# An antibody Fv against putative actin-depolymerizing factor 11

The target was putative actin-depolymerizing factor 11 from Mesangiospermae.

Target sequence: MVLHDDCKLTFLELKERRTFRSIVYKIEDNMQVIVEKHHYKKMHGEREQSYEEFANSLPADECRYAILDIEFVPGERKICFIAWSPSTAKMRKKMIYSSTKDRFKRELDGIQVEFHATDLTDISLDAIRRRIN

Starting Fv, with its heavy chain (HC) and light chain (LC) each numbered sequentially: VH: QVQLVQSGAEVKKPGASVKVSCKASGYTFTSYFINWMRQAPGQGLEWMGWIFSGIGLTTYADKFQGRVTFTLDTSISTAYMELSRLRSDDTAVYYCAREPYYDDSDAFDYWGQGTLVTVSS VL: DVVMTQSPLSLPVTLGQPASISCRSSQSRPPGGGDIEVHWYLQKPGQSPQLLIYLNSNRYSGVPDRFSGSGSGTDFTLKISRVEAEDVGVYYCMQLLQDPDTFGQGTKLEIK

Backbone model:
């Protein structure tokens, strides 16, 4: 498993500078993990609009890893890791993502909460709020 | 040119084990699954499982779980299938075939030539 | 397990005539999960299987255009517009809905 340099750099930008609200990672053909998308922290955006932008970026039938920076209470931000594994994704791909998850997570220092999600209800704002408490 | 070359035919007694090799060439070995199939004389194809050459992850069909092991030697681009506690109904031609990770076709585009394993007392 | 049922199991055909082979799956893919993925292989006498059609309808590189695939839901068809002597062998469909991967029983195509 090899990470593209952008994986750690984009994560550090989210973690330390809070430039990004979320990052979506994909395992590419050569087993390299890449940044597929990232979403900027909006200066005037509401949490629900920002969350919906992230949630809509997750494909309905393909696996991904994701990072979400969320702050329900001012000063209490949480960096969430999401293992996105929709039930309609190909079984072989689900197994690959599952088997490489922990190695990938070790490269991203500062993850506080992990979610395994098979649909968006597993990572709804309410679901995330309940877990972070 | 893509090739999968398998080891030669084997004759075994019941209770023994067999290890079939599948040597790949002409492509990036670590970007593909190797699927194993078998075909008993006069019968159809039966899927046994796969190994992903990139990380060594395996899946075995339930029928073979506990008797079959897939392994790799990536330094020589070779996959192995070992079947233990052989019975006469394990007599078959065993095939390896590659399946790309990089697209979602899941098709087996190149197959080895087959390895006949005969189990007889 | 998903069962793939082929018909006919034996298909004698006159040279130059069309042939049609049917494959039916015991299960369908849920809505929103994309198309069912069925591949077709030909095993000529004494040879390994070779890929003909992937993802229902795509011809593999080098496969003559007299071969075509179609289907959706649980019903899939391989057609040969004009059978040639080199088309003799056993045809298999394969499903990819879920593990274990399963093959149809095979259809033996012979020249009358």
């Amino acid at each position: 498993m090899v990470l593209h340099d952008d994986c750690k750099l984009t994560f550090l930008e989210l973690k330390e500078r809070r430039t990004f609200r979320s990052i979506v990672y994909k395992i590419e053909d050569n087993m390299q993990v890449i940044v597929e998308k990232h979403h900027y922290k909006k200066m005037h955006g509401e949490r629900e609009q920002s969350y919906e932008e992230f949630a809509n970026s997750l494909p309905a039938d393909e696996c991904r890893y994701a990072i979400l920076d969320i702050e329900f209470v001012p000063g209490e931000r949480k960096i969430c890791f999401i293992a996105w594994s929709p039930s309609t994704a190909k079984m072989r791909k689900k197994m690959i993502y599952s088997s490489t998850k922990d190695r990938f997570k070790r490269e991203l220092d500062g993850i506080q909460v992990e979610f395994h999600a098979t649909d968006l209800t597993d990572i709804s704002l309410d679901a995330i709020r309940r877990r972070i408490n | 040119q893509v090739q999968l070359v398998q080891s030669g035919a084997e004759v075994k007694k019941p209770g023994a084990s067999v290890k079939v090799s599948c040597k790949a060439s002409g492509y990036t070995f670590t970007s593909y699954f190797i699927n194993w199939m078998r075909q008993a004389p006069g019968q159809g194809l039966e899927w046994m499982g796969w190994i992903f050459s990139g990380i060594g992850l395996t899946t075995y069909a339930d029928k073979f779980q506990g008797r079959v092991t897939f392994t790799l030697d990536t330094s020589i681009s070779t996959a192995y299938m070992e079947l233990s506690r052989l019975r006469s109904d394990d007599t078959a031609v065993y095939y390896c075939a590659r399946e790309p990770y990089y697209d979602d076709s899941d098709a087996f585009d190149y197959w080895g030539q087959g390895t006949l394993v005969t189990v007889s007392s | 397990d998903v069962v793939m049922t082929q018909s006919p199991l034996s298909l004698p055909v006159t040279l130059g005539q069309p042939a049609s082979i049917s494959c039916r799956s015991s299960q369908s893919r849920p809505p929103g999960g994309g198309d069912i993925e069925v591949h077709w292989y030909l095993q000529k006498p004494g040879q390994s299987p070779q890929l003909l059609i992937y993802l229902n309808s795509n011809r593999y590189s080098g496969v003559p255009d007299r071969f075509s695939g179609s289907g959706s839901g649980t019903d899939f068809t391989l057609k040969i517009s004009r059978v040639e002597a080199e088309d003799v062998g056993v045809y298999y469909c394969m499903q990819l809905l879920q593990d274990p991967d399963t093959f149809g029983q095979g259809t033996k195509l012979e020249i009358k």

All structures and outcomes were computed, not measured by experiment.

## HC loops H2 and H3

Introduced into the starting design, HC Y101H was predicted to impair binding. HC Tyr101, in CDR-H3, had rested against target Asp29, Met31, Lys93 and Ile96, bridging a strand and a helix. The mutant could not be placed reliably on the target, so its contacts were unknown. The smaller, more polar histidine ring may have covered that span poorly. Tyrosine was kept.

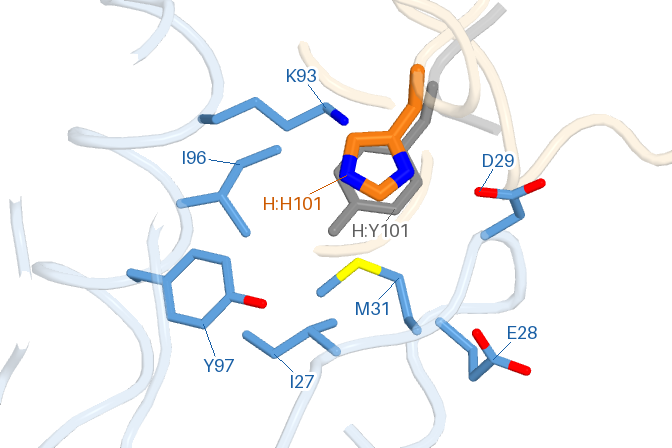
HC Y101H near target Asp29, Met31, Lys93 and Ile96, with the old side chain gray, the new one orange and target residues blue. These views use one predicted model apiece and draw its polar contacts as dashes; the discussion ignores those that don't recur across predictions.

The computed effect of HC T58V was to leave binding comparable to that of the starting design. Neither threonine nor the similarly sized valine kept in touch with the target from this CDR-H2 position. A backbone hydrogen bond between HC Asp104 and target Lys90 disappeared at no evident cost. The edit was not carried forward.

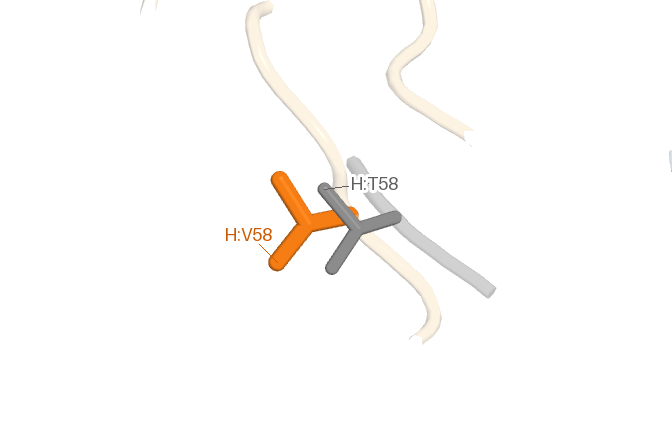
HC T58V, with no target residue close enough to be drawn.

The mutant HC W50G + HC D104Y was modelled as strongly destabilizing for binding. HC Trp50, in CDR-H2, had lain against target Arg92 and Met95. HC Asp104, in CDR-H3, had met target Lys90 through packing and a backbone hydrogen bond, and had formed a salt bridge with target Lys93. No dependable complex emerged for the mutant. Losing the broad ring, the negative charge or both could have been responsible, and neither edit was kept.

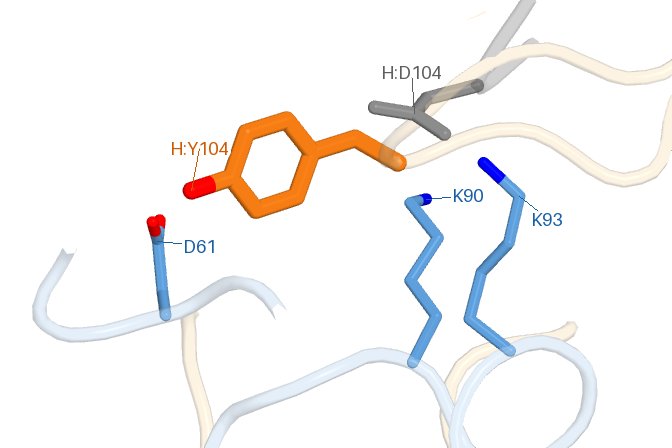
HC D104Y near target Asp61, Lys90 and Lys93, with the mutant laid onto the earlier design's pose.

HC Y102F was predicted to leave binding essentially unchanged. In CDR-H3, phenylalanine leaned on target Asp29 as tyrosine had, although neighbouring HC Tyr101 lost touch with target Met31. The tyrosine hydroxyl at position 102 thus seemed to contribute little. The starting design remained the best design so far.

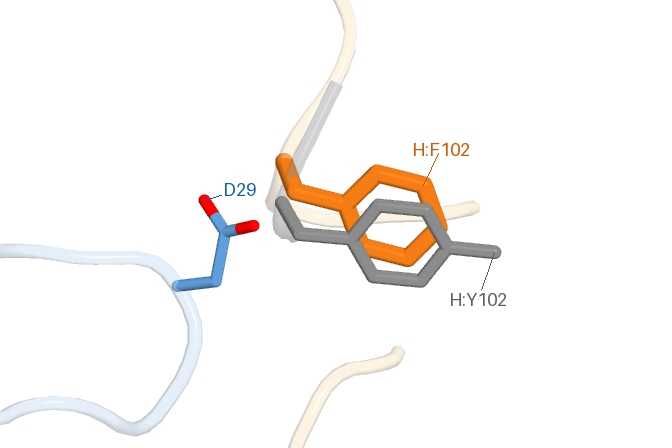
HC Y102F beside target Asp29.

After HC W50K, the binder was expected to hold the target far more loosely. The edit removed the indole that had covered target Arg92 and Met95, and the mutant's placement was uncertain. Lysine offers no flat face and would bring a positive charge toward the arginine. Together with the earlier glycine mutant, this suggested a need for a broad side chain here, and tryptophan stayed.

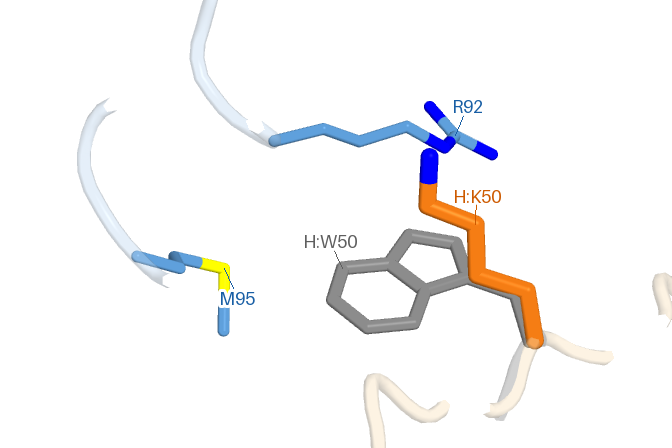
HC W50K near target Arg92 and Met95, with the mutant laid onto the earlier design's pose.

## LC loops L1 and L3

For LC G34R + LC D99L, predicted binding was greatly improved over the starting design. In CDR-L1, Gly34 had made no lasting contact, whereas Arg34 hydrogen-bonded to the backbone of target Thr88 and lay against Thr88 and Lys90, despite the lysine's like charge. In CDR-L3, Leu99 traded the aspartate's salt bridge with target Arg92 for hydrophobic contact with target Met91 and Met95. LC Leu96 also gained packing and a backbone hydrogen bond with target Arg92. This mutant alone could not divide the credit between the edits, and both entered the best design so far.

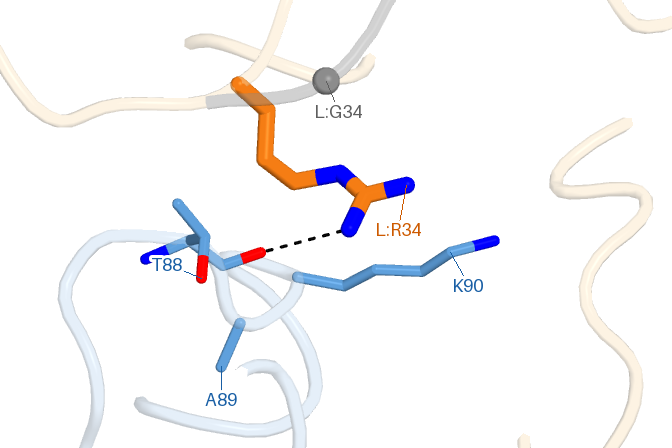
LC G34R near target Thr88, Ala89 and Lys90, with the old binder laid onto the new pose.

Swapped into that design, LC L99S impaired modelled binding. Serine made no persistent contact where leucine had met target Met91 and Met95, and LC Leu96 lost its hold on target Arg92. A short polar side chain was probably unable to cover the nonpolar methionines, so leucine was retained.

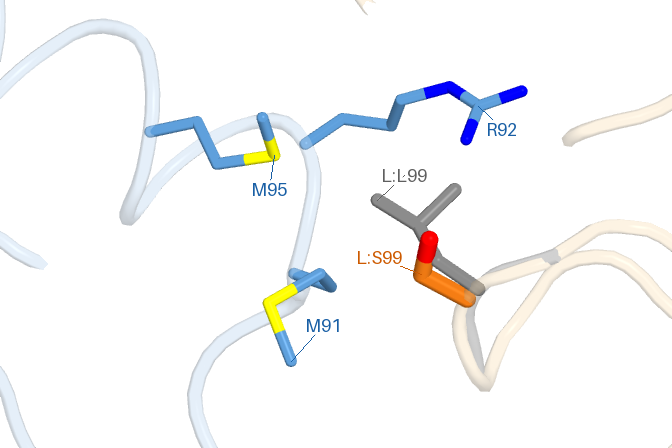
LC L99S near target Met91, Arg92 and Met95.

## Loops H3 and L1 at target Arg92, Asp29 and Thr88

The computed effect of HC E99G + HC Y102D was a large reduction in binding relative to the best design so far. HC Glu99, in CDR-H3, had packed against target Arg92 and formed a salt bridge with it, and glycine did neither. HC Asp102 still touched target Asp29 but set one carboxylate beside another. HC Phe33 also parted from target Ile96. Lost attraction and added repulsion were both plausible causes, and both edits were dropped.

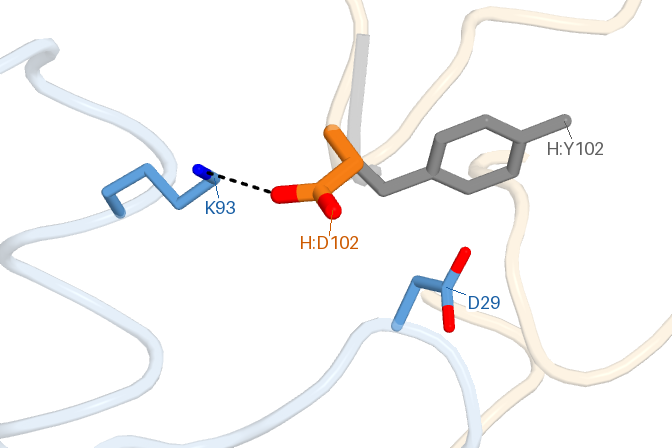
HC Y102D near target Asp29 and Lys93.

The mutant LC R34Y was modelled as strongly destabilizing for binding. Tyrosine still touched target Thr88 but lacked the hydrogen bond to its backbone and the packing against target Lys90. Removing the like charge evidently did not compensate. A rigid ring may have fitted this target loop less well than the flexible arginine, which was kept.

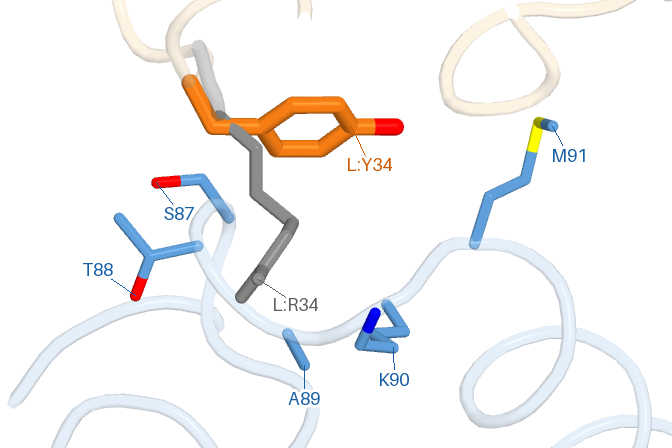
LC R34Y beside target Ser87 through Met91.

HC Y102S was predicted to strengthen binding. Where tyrosine had only leaned on target Asp29, serine hydrogen-bonded to it. Nearby, HC Ser31 moved its hydrogen bond from the backbone of target Asp29 to that of Asn30, HC Tyr101 gained one to the backbone of target Ile27, and HC Ile55 reached target Met31. A small, neutral donor seemed to suit the aspartate better than a ring or an acid, and perhaps let neighbouring residues settle. This mutant became the best design so far.

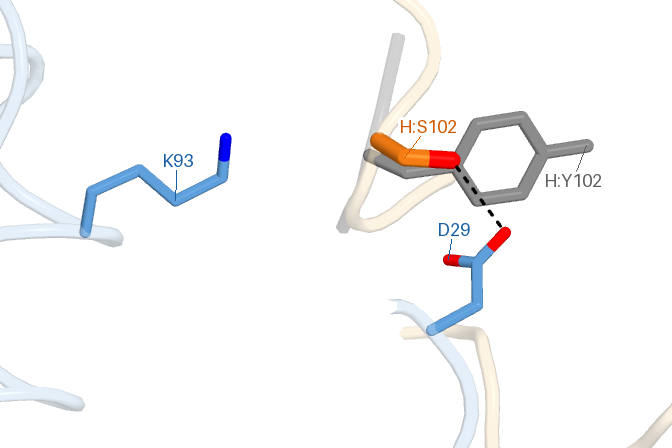
HC Y102S near target Asp29 and Lys93.

After HC E99S, the binder was expected to grip the target more loosely than the best design so far. Serine hydrogen-bonded to target Arg92, but glutamate's salt bridge and packing were gone. The contacts just gained by HC Ser31, Ile55 and Tyr101 also vanished, with Tyr101 now touching target Asp29 and Met31. A neutral hydroxyl was apparently a poor substitute for a complementary charge, and glutamate stayed.

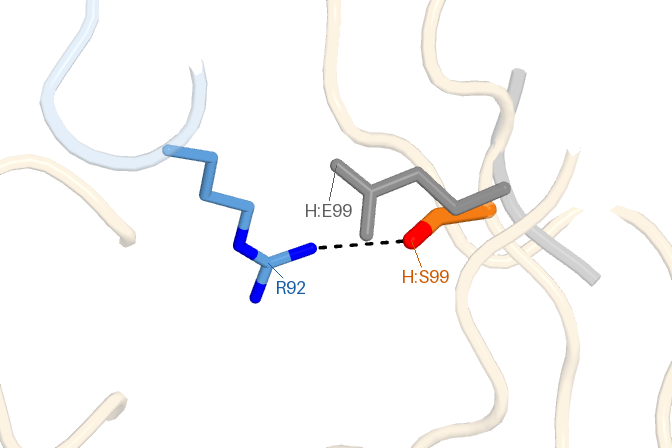
HC E99S beside target Arg92.

## The LC along target Thr88 to Arg92

For LC L97T, predicted binding was improved relative to the best design so far. Leucine and threonine alike only grazed target Met91 from this CDR-L3 position, and LC Leu96 lost its backbone hydrogen bond with target Arg92. The contacts did not explain the gain. The edit was carried forward.

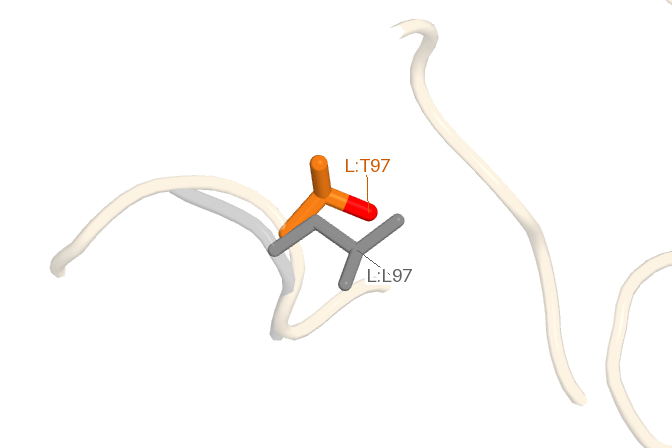
LC L97T, with no target residue near enough to be shown.

Placed in the updated design, LC R34G impaired modelled binding. Glycine merely brushed target Thr88, giving up arginine's hydrogen bond to that backbone and its packing against target Ala89 and Lys90. Contacts around target Asp29 rearranged, and HC Asp103 came near the like charge of target Glu62. This reversal isolated position 34 and indicated that arginine contributed in its own right, so it was retained.

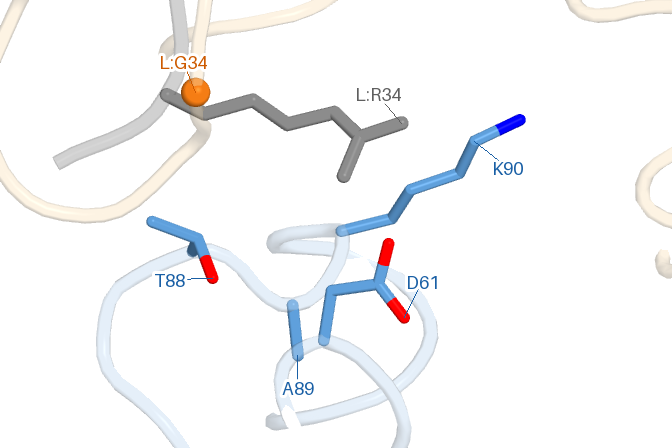
LC R34G near target Asp61, Thr88, Ala89 and Lys90.

The computed effect of LC L96R was reduced binding. Like leucine, the new CDR-L3 arginine lay against target Arg92, but it brought a positive charge with it. Target Arg92 gained a salt bridge with HC Asp106 while losing its salt bridge with LC Asp101 and its hydrogen bond with HC Asn35. LC Leu99 also slipped off target Met95. Repulsion probably disturbed the pocket around the target arginine, and the edit was set aside.

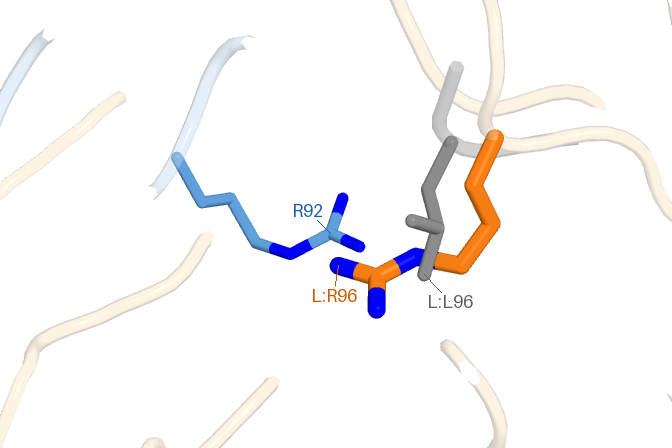
LC L96R beside target Arg92.

## Loop H3 together with the LC loops

The mutant HC Y101I + LC R34L was modelled as destabilizing for binding. HC Tyr101 had lain against target Ile27, Glu28, Lys93 and Ile96, with hydrogen bonds to Ile27 and Lys93, whereas isoleucine touched only target Asp29 and Ile96. LC Leu34 packed against target Thr88 and Lys90 but could not supply arginine's hydrogen bond. HC Ser31 and Ser102 lost their hydrogen bonds too, while HC Asp103 engaged target Lys90 and Lys93 and approached the like charge of Glu62. Nonpolar packing seemed insufficient at one or both edited positions, and neither edit was kept.

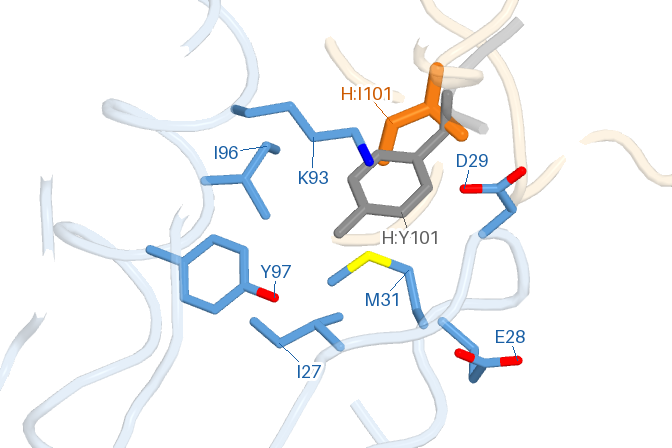
HC Y101I near target Ile27, Glu28, Asp29, Lys93 and Ile96.

HC S102Y + LC L99S was predicted to weaken binding. At HC position 102, the hydrogen bond to target Asp29 reverted to simple packing, and HC Ser31 and Tyr101 lost their bonds to the backbones of target Asn30 and Ile27. LC Ser99 again failed to reach target Met91 and Met95. The result agreed with the earlier single edits at these positions, and the best design so far stood.

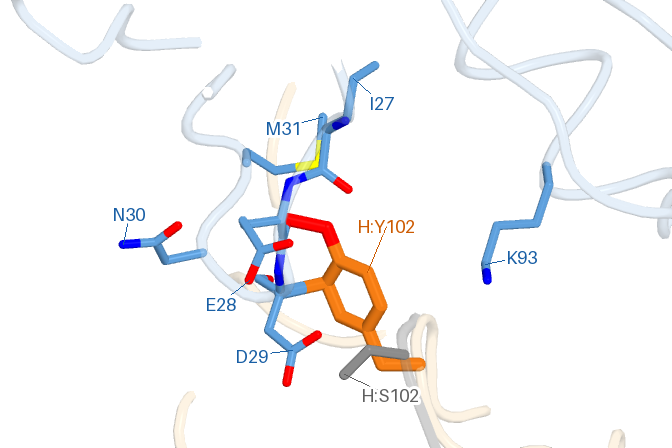
HC S102Y near target Ile27, Asp29, Asn30 and Met31.

## The interface as a whole

The best design overall carried HC Y102S + LC G34R + LC L97T + LC D99L. Its predicted binding was far better than that of the starting design, and its interface was modelled with confidence.

Final sequence: VH: QVQLVQSGAEVKKPGASVKVSCKASGYTFTSYFINWMRQAPGQGLEWMGWIFSGIGLTTYADKFQGRVTFTLDTSISTAYMELSRLRSDDTAVYYCAREPYSDDSDAFDYWGQGTLVTVSS VL: DVVMTQSPLSLPVTLGQPASISCRSSQSRPPGGRDIEVHWYLQKPGQSPQLLIYLNSNRYSGVPDRFSGSGSGTDFTLKISRVEAEDVGVYYCMQLTQLPDTFGQGTKLEIK

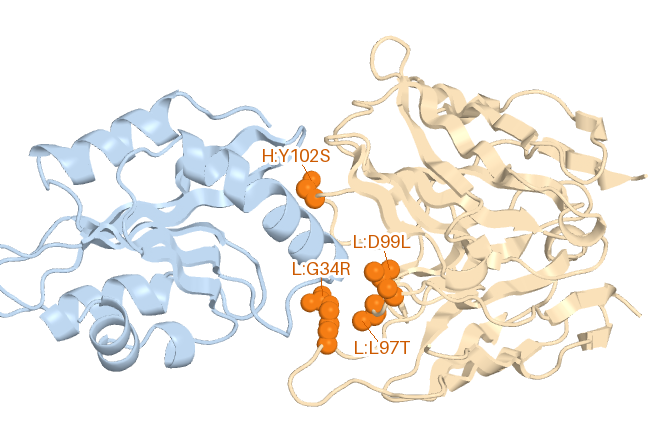
The final complex, with the target pale blue, the binder pale orange and side chains that differ from the start as orange spheres.

The predictions favored a binder that surrounded target Arg92 with both negative charge and packing surface. HC Glu99 and LC Asp101 supplied the acids, HC Asn35 a hydrogen bond, and HC Trp50 and LC Leu96 the uncharged walls. Next to that pocket, target Met91 and Met95 were best served by a hydrophobic side chain, leucine, at LC position 99. Threonine was preferred to leucine at LC position 97, for reasons that remained unclear.

On either side, the models favored side chains able to form hydrogen bonds: a long, flexible arginine at LC position 34 for the backbone of target Thr88, a tyrosine at HC position 101 spanning strand and helix, and a small serine at HC position 102 for target Asp29. HC Asp104 and Asp106 paired with target Lys90, which may have made the nearby LC Arg34 tolerable.

The predictions argued against removing the ring of HC Trp50 or the charge of HC Glu99, shrinking HC Tyr101 or LC Leu99, and putting glycine or tyrosine at LC position 34. They also disfavored a positive charge against target Arg92 and, less certainly because that edit was never tested alone, a negative charge against target Asp29.